Designing a minibinder against a DUF503 domain protein

An arginine stands out at this site on a DUF503 domain-containing protein from an Armatimonadota bacterium: it reaches in from a helix, while most of the surface is beta strand, bearing hydrophobic side chains and several glutamates. The binder is a helical protein of 80 residues. Nothing here is measured at the bench; structures and outcomes alike come from computation.

Target sequence: MRPLPGRLLSRPVATVGVLELTFRLEGCRSLKAKRQVLRSLIDRLRHRYEVSVAELEHQDAWDLTTIGVAVISANATLVRRMLDDLVDYADGSTDAELIEVHTELFGAGD

Starting binder: MELTEEQRRLVEELLRSTPEEAQRRAEEYFRRHPASPALRRVFLIGAAEVARQARAGDRERAIRTAVAHLEAFDEFRRME

Predicted starting complex, target first:
Amino acid sequence: MRPLPGRLLSRPVATVGVLELTFRLEGCRSLKAKRQVLRSLIDRLRHRYEVSVAELEHQDAWDLTTIGVAVISANATLVRRMLDDLVDYADGSTDAELIEVHTELFGAGD
Amino acid sequence: MELTEEQRRLVEELLRSTPEEAQRRAEEYFRRHPASPALRRVFLIGAAEVARQARAGDRERAIRTAVAHLEAFDEFRRME
């Protein structure tokens, strides 16, 4: 049996962090090759961090990708630290060139 | 906050989708429930993750992820 919960007992009291990371994949010459690079990067991010990750833009380009990262947590300070650390890790963990970073936080009491 | 029937149907669809199909379903939902570009991106990222978790066999986690992202989407959309 696969029921959805019939009711949710808590309201969100959370911070949402969003990163958008744009990479250039120099030398990449097919969408298949790009998908292999992305799968590797996404898997490493998901392995190291408790985050959601997906390609958001440039799905039809061989040499460009925008990766989105989302995290929902009760602790805004930890979200900020995690996202900052993630950017440094992603920048250093792939041959793809990180060319743009955008960060946004919701619900941090700000 | 309880999920609406539309949201429950969306979650059911996400649980049996590839990440790409899940993003398309999330796009359709977003068109009926517009919000800021940032909230849209949270929603699309969450949908892809739900599908990935479900395809890995972690259905309970996928449901928790779906609920968390939908609750965040609804909460912050109303603030906008």
């Amino acid at each position: 049996m696969r029921p959805l919960p019939g009711r949710l007992l808590s309201r969100p009291v959370a911070t949402v962090g969003v990163l958008e990371l744009t990479f250039r994949l120099e030398g990449c010459r097919s969408l298949k090759a790009k998908r292999q690079v992305l799968r590797s990067l996404i898997d490493r991010l998901r392995h190291r961090y408790e985050v959601s990750v997906a390609e958001l833009e440039h799905q039809d380009a061989w040499d460009l990708t925008t990766i989105g990262v989302a995290v929902i947590s009760a602790n805004a300070t930890l979200v900020r630290r995690m996202l900052d650390d993630l950017v440094d890790y992603a920048d250093g963990s792939t041959d793809a060139e990180l060319i743009e970073v955008h960060t946004e936080l919701f619900g941090a009491g700000d | 906050m309880e999920l609406t029937e539309e949201q429950r149907r969306l979650v059911e669809e996400l649980l049996r989708s590839t990440p790409e199909e899940a993003q398309r379903r999330a796009e359709e939902y977003f068109r009926r429930h517009p919000a800021s570009p940032a909230l849209r991106r949270v929603f699309l990222i969450g949908a892809a993750e739900v599908a990935r978790q479900a395809r890995a066999g972690d259905r309970e986690r996928a449901i928790r992820t779906a609920v968390a992202h939908l609750e965040a989407f609804d909460e912050f959309r109303r603030m906008e």

In the starting model, the binder's third helix lies across the strands, with V42 and I45 on hydrophobic ground, R41 beside target E20 and E57, and E49 beside that arginine, R46. The fourth helix adds H69 and F76, and the second adds Q23. Every mutation is in the binder, and each trial is made from and compared with the best design so far, initially this one.

Trial 1, R8Y+A38H+F76I, is predicted to be severely damaging. Binder position 8 loses only a glancing touch on target L4, and H38 gains a hydrogen bond to target E104. I76 still meets target V16 and F106 but no longer G107. Losing the aromatic ring may be the cost, though the mutations cannot be separated.

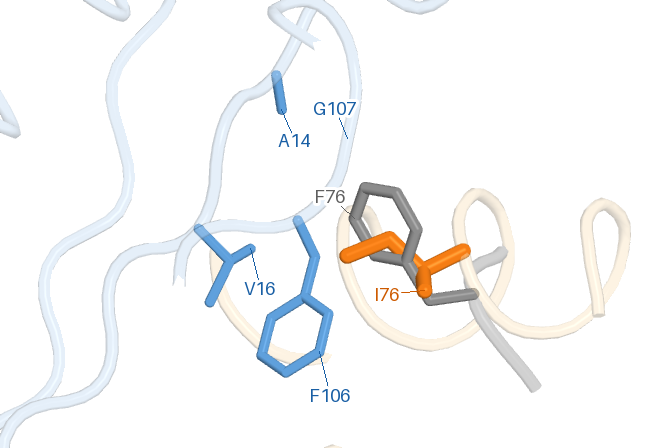
F76I beside target V16, F106 and G107, with the old side chain gray, the new one orange and target residues blue. The close-ups each come from a single predicted structure, whose polar contacts are dashed; the discussion ignores those that don't recur across predictions.

Trial 2 makes R41K, which is predicted to be tolerated. Lysine keeps the contacts with target E20 and L56 and the salt bridge to E20, giving up the one to E57. That bridge seems dispensable, but with nothing gained overall, R41 stays.

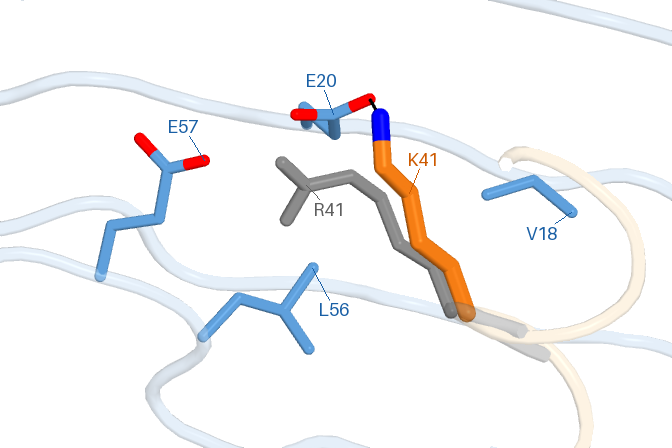
R41K with target V18, E20, L56 and E57.

In trial 3, E49Q comes out as strongly damaging in the prediction. The glutamate in the binder's third helix forms a salt bridge with target R46. Glutamine, similar in size but neutral, leaves R46 and hydrogen bonds to the backbone of target V51 instead. The charge probably matters more than the shape.

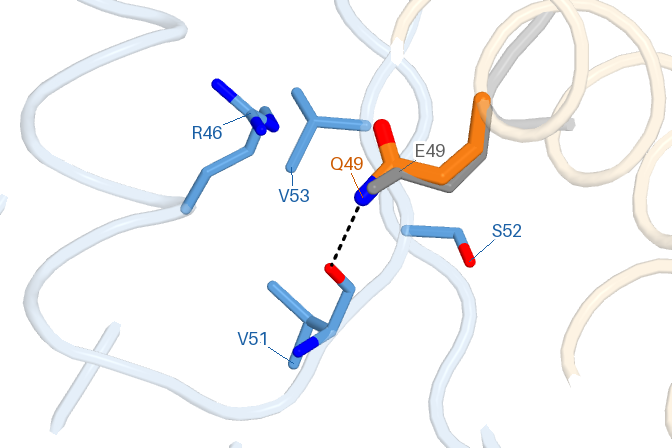
E49Q with target R46, V51, S52 and V53.

Trial 4 combines E2Q+E49K+R59Y, and the predicted damage is large. The model cannot place this binder with confidence. Binder E2 and R59 have no stable target contacts to lose, so suspicion falls on K49, which would put a positive charge next to target R46.

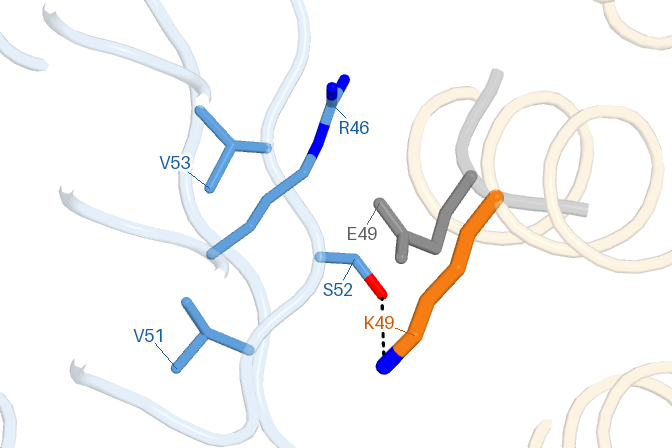
E49K near target R46, V51, S52 and V53.

E49A, in trial 5, is predicted to be very damaging. Alanine still touches target S52 but cannot pair with R46. Binder R52 also loses contact with R46, and binder L39 with target F106, suggesting that the glutamate helps seat the whole helix.

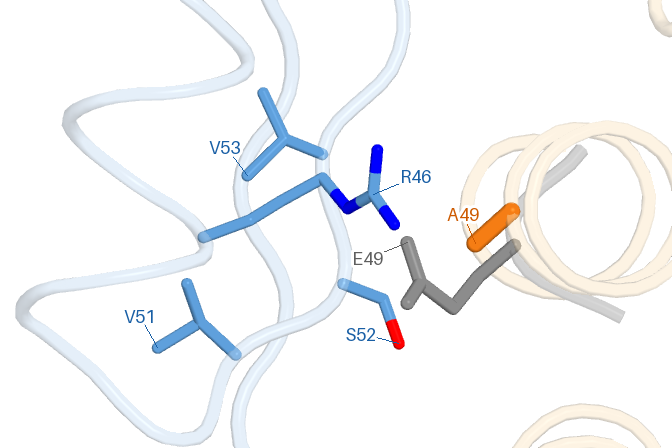
E49A beside target R46, V51, S52 and V53.

Trial 6 is M1L, predicted to be neutral. The binder's terminal methionine only grazes target L8, and leucine finds no lasting contact. Binder R52 picks up a hydrogen bond to the backbone of target V53, with no evident benefit. The starting design remains in place.

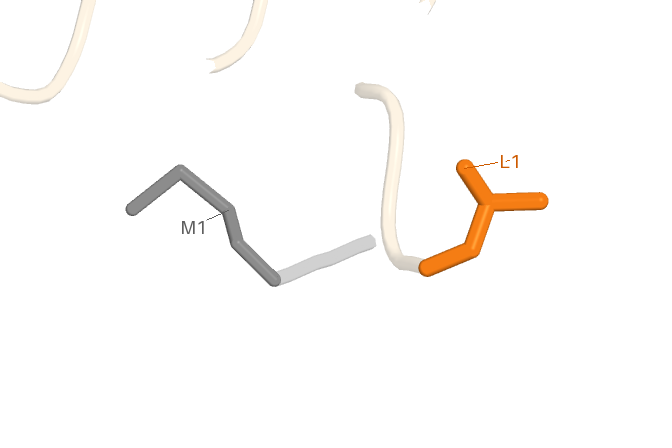
M1L, with the old binder overlaid on the new pose and no target residue near enough to draw.

For trial 7, H69F, the prediction is clearly advantageous. The histidine in the binder's fourth helix hydrogen bonds to target S52 and rests on I72. Phenylalanine gives up that bond but lies against S52, A70 and I72, while binder L44 comes into contact with target L56. A nonpolar ring apparently suits this largely hydrophobic patch better than a polar one. H69F is carried forward in the new best design so far.

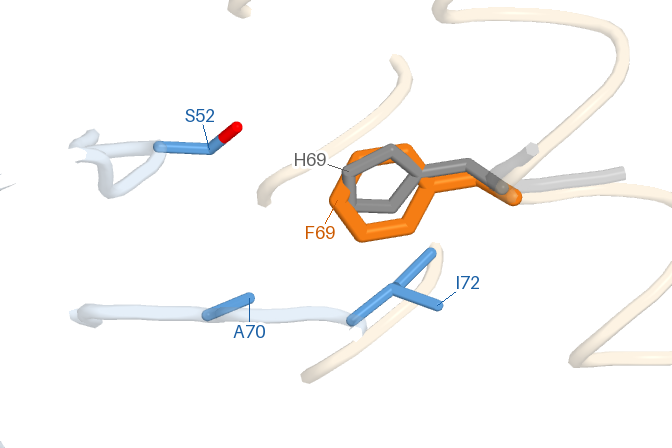
H69F with target S52, A70 and I72.

Trial 8, L44Q+E49L+E80Q, is predicted to be badly damaging, and no reliable complex emerges. Binder E80 only brushes target F106, but L44Q puts a polar group where leucine meets target L56, and E49L removes the partner of target R46. Going by the single mutations at 49, that last change could be enough.

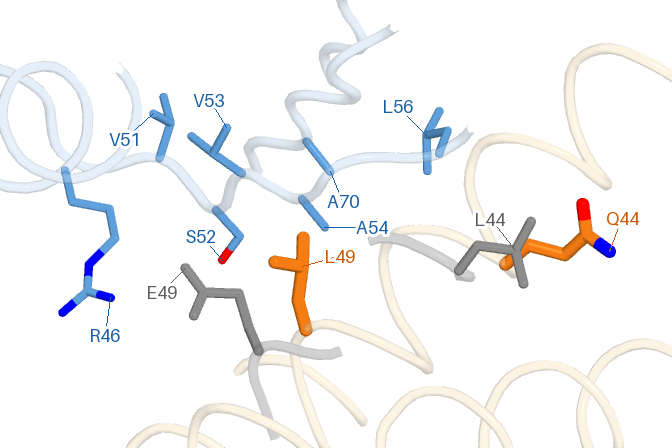
E49L and L44Q with target R46, S52, L56 and nearby residues.

Trial 9 introduces Q23E, with a heavily damaging predicted effect. The binder's glutamine hydrogen bonds to the backbone of target E55, whereas glutamate hardly reaches that residue. An amide can donate a hydrogen bond and a carboxylate cannot, and the new negative charge may also be unwelcome beside an acidic residue.

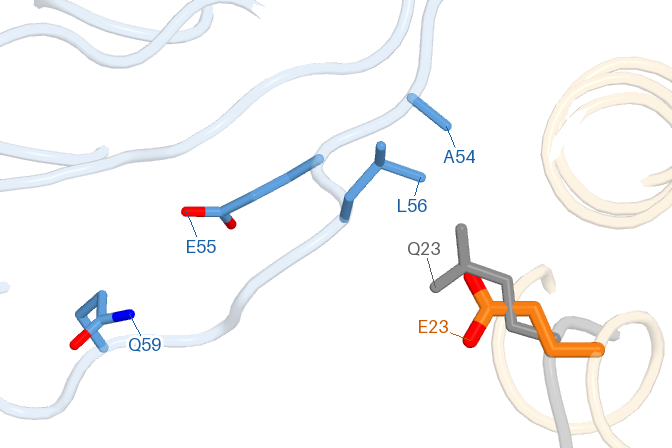
Q23E with target A54, E55, L56 and Q59.

A38G+I45R+A72I makes up trial 10 and is predicted to be highly damaging. No dependable binding position is found. Binder I45 normally nestles among target S52, V53, L56, G68, V69 and A70, a poor place for a long, charged arginine. Glycine at 38 could also loosen the binder's helix, and position 72, just skimming target V16 and I72, may lack room for more bulk.

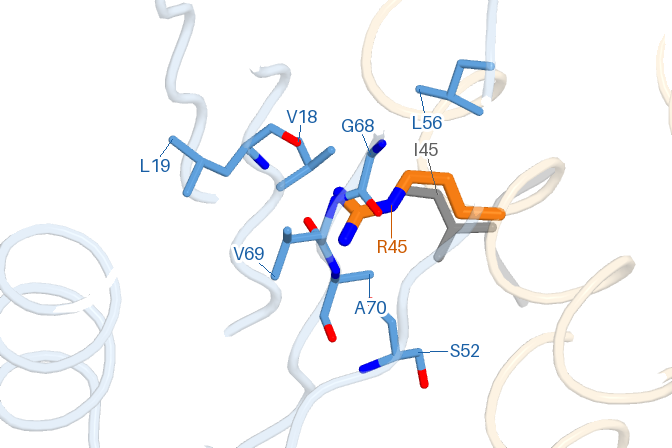
I45R overlaid on the earlier design's pose, with target V18, S52, L56, A70 and neighbors.

In trial 11, V42I+I45F+R52M is expected to be severely damaging. The binder's placement becomes uncertain. V42 sits on target V16 and V18, and enlarging both it and I45 may hold the helix off the strands. R52M removes a positive charge close to target R46, but any benefit is hidden in this combination.

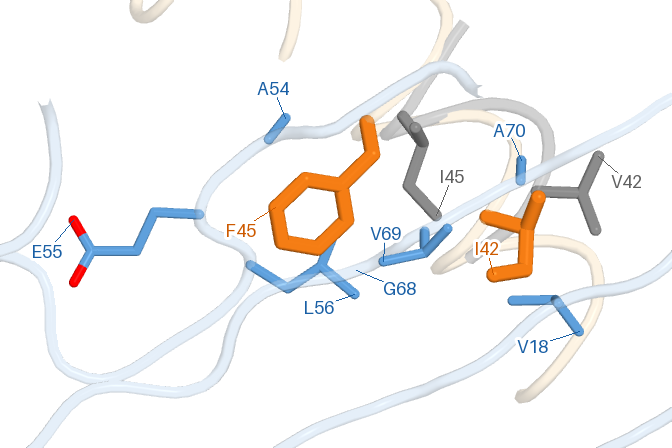
I45F and V42I overlaid on the earlier design's pose, with target V18, L56, G68, A70 and neighbors.

Trial 12 uses I45L+R52Q+F76M, and predicted binding suffers greatly. Again there is no trustworthy complex to inspect. Leucine branches differently from the isoleucine over target G68 and A70, methionine lacks the ring that meets target F106, and glutamine alters the contact with target R46. Staying hydrophobic at 45 and 76 is not enough to protect this combination.

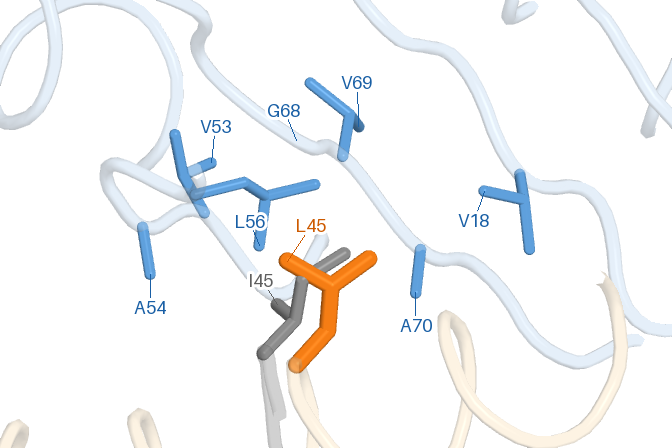
I45L with target V18, L56, G68, A70 and nearby residues.

Trial 13, A68R, should be tolerated, according to the model. The alanine in the binder's fourth helix scarcely meets target I72, while arginine lies along it and hydrogen bonds to its backbone. The added contacts bring no clear gain, perhaps because ordering a flexible side chain has its own cost. A68 stays.

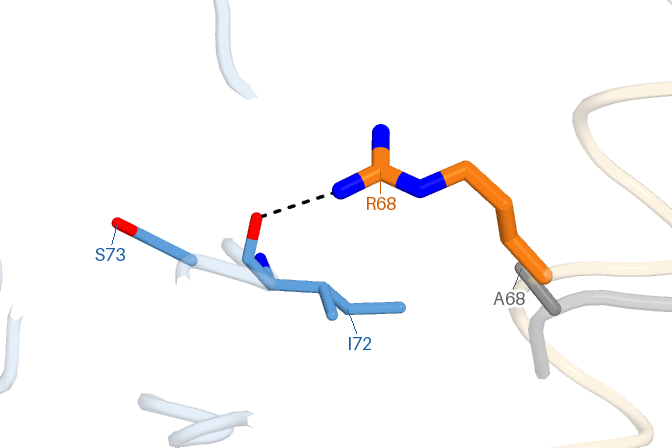
A68R with target I72 and S73.

With A38W+F69M+F76Y in trial 14, the forecast is deeply damaging. The model settles on no convincing arrangement. Tryptophan may crowd target E104 and F106, methionine removes the ring beside target A70 and I72, and tyrosine brings a hydroxyl toward target V16 and G107. Any of these could contribute.

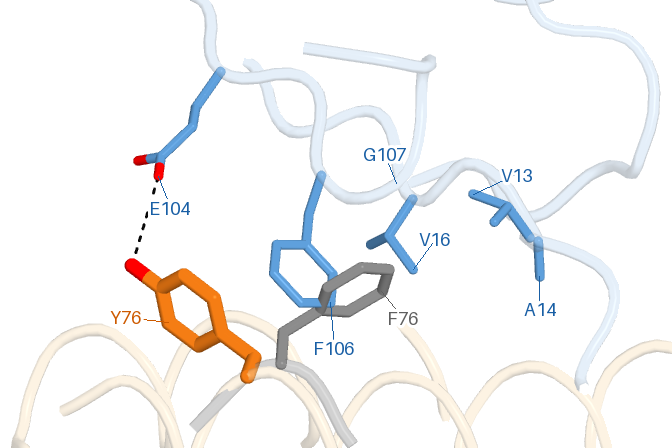
F76Y with target V16, F106, G107 and nearby residues.

Trial 15 is F76S, predicted to be strongly damaging. Phenylalanine covers target V16, F106 and G107, while serine keeps only a faint contact with F106. Farther away, binder Q23 loses its hydrogen bond to target E55 and binder L44 leaves target L56. This single mutation suggests that the ring steadies the interface well beyond its own patch.

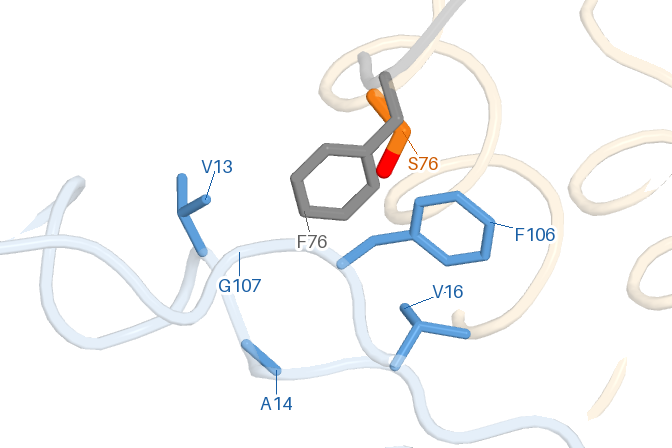
F76S with target V13, A14, V16, F106 and G107.

Q23N+L44I+E49L, in trial 16, is also computed to be very damaging, leaving the binding position unresolved. Asparagine may be too short to reach the backbone of target E55, and isoleucine reshapes the contact with target L56. Leucine at 49 cannot form the salt bridge to target R46, which alone could account for the result.

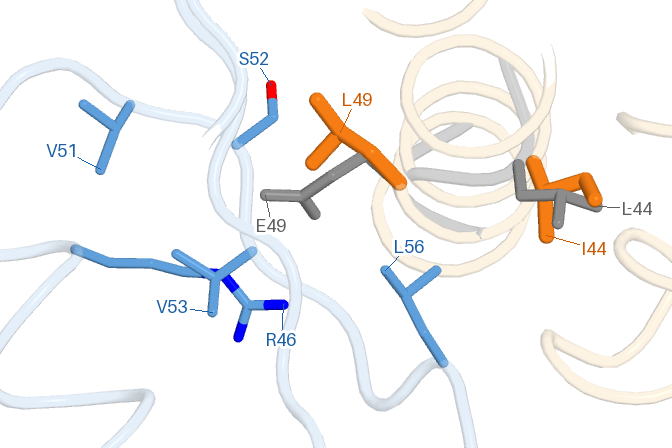
E49L and L44I overlaid on the earlier design's pose, with target R46, S52, L56 and neighbors.

Trial 17 makes E49R, and the predicted effect is severely damaging. The model offers no credible complex. Arginine would replace an attraction to target R46 with repulsion, in a spot where binder R52 already supplies positive charge. This isolates the kind of charge reversal that trial 4 mixed with other changes.

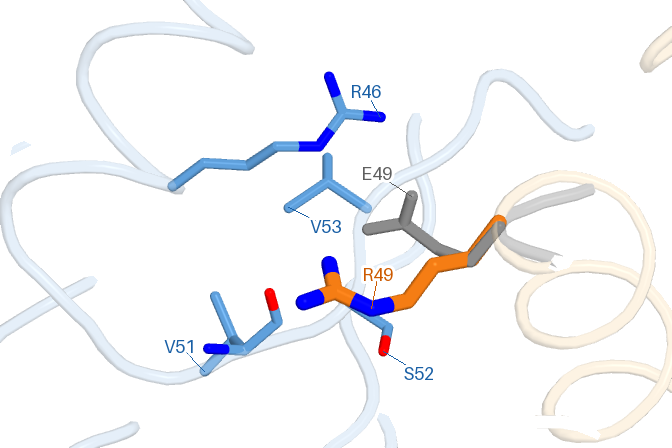
E49R overlaid on the earlier design's pose, with target R46, V51, S52 and V53.

In trial 18, A38S+F73Y+D74E is predicted to be plainly advantageous. Serine at binder position 38 keeps alanine's contact with target F106 and turns a simple touch on E104 into a hydrogen bond. Positions 73 and 74 have no consistent target contact before or after. The small hydroxyl is a plausible explanation, but it is never tested alone, and H38 bonds to E104 in a variant that fares poorly. All three mutations are carried forward.

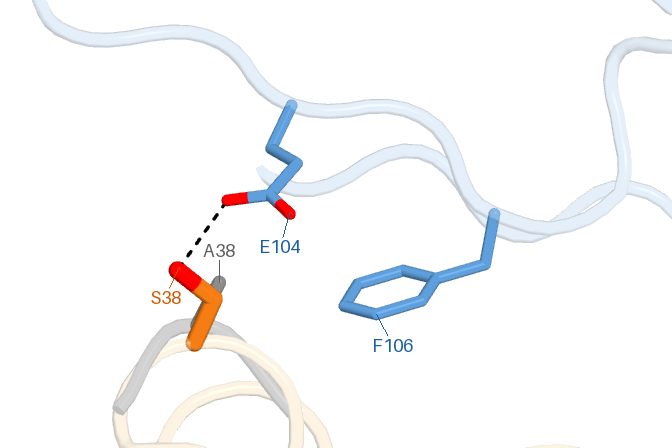
A38S with target E104 and F106.

Trial 19, I45V+A48L+F76E, is expected to be heavily damaging. Valine keeps most of isoleucine's contacts but loses target V69, while leucine at 48 makes fuller contact with target A54. Glutamate at 76 hydrogen bonds to the backbone of target G107 but leaves V16. Binder Q23 loses its bond to target E55, as it does with F76S, and S38 comes away from target F106. The new contacts apparently cannot make up for those lost.

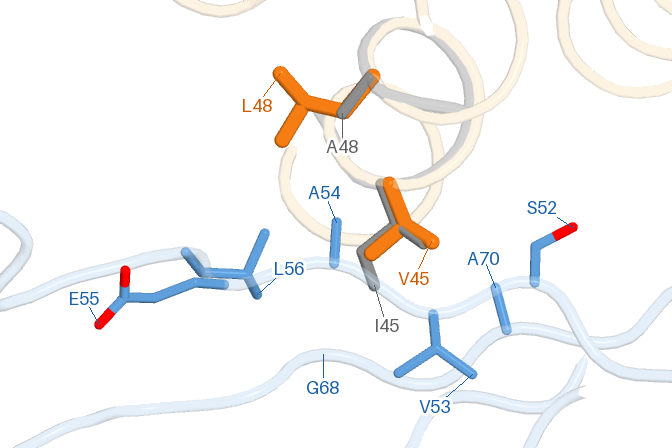
I45V and A48L with target S52, A54, L56, A70 and nearby residues.

The best design overall is the one from trial 18, carrying A38S+H69F+F73Y+D74E. It is predicted to bind much better than the start, and its interface is modelled with confidence.

Final binder: MELTEEQRRLVEELLRSTPEEAQRRAEEYFRRHPASPSLRRVFLIGAAEVARQARAGDRERAIRTAVAFLEAYEEFRRME

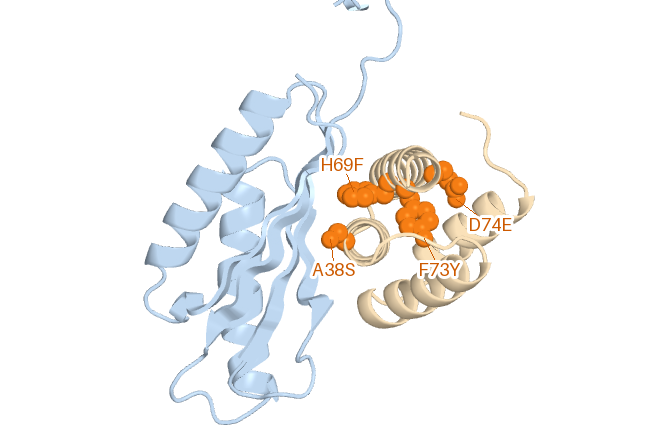
The whole final complex, with the target pale blue, the binder pale orange and side chains that differ from the start as orange spheres.

For this target, the predictions favor a hydrophobic core flanked by a few specific polar contacts. Single mutations give the firmest guidance: glutamate at binder position 49 to pair with target R46, glutamine at 23 for the backbone of target E55, phenylalanine at 69 against target A70 and I72, and phenylalanine at 76 over target V16, F106 and G107. At 41, either arginine or lysine can pair with target E20.

The evidence elsewhere comes from combined mutations and is less certain. It favors keeping binder V42 and I45 against the target's strands, L44 on target L56, and a small side chain at 38, with serine able to reach target E104. The changes to avoid are neutral or positive residues at 49, an acid at 23, a small or polar residue at 76, and probably any charge or change of shape at 45. An extra hydrogen bond does not by itself improve predicted binding, and at 69 the model prefers to trade one for hydrophobic contact.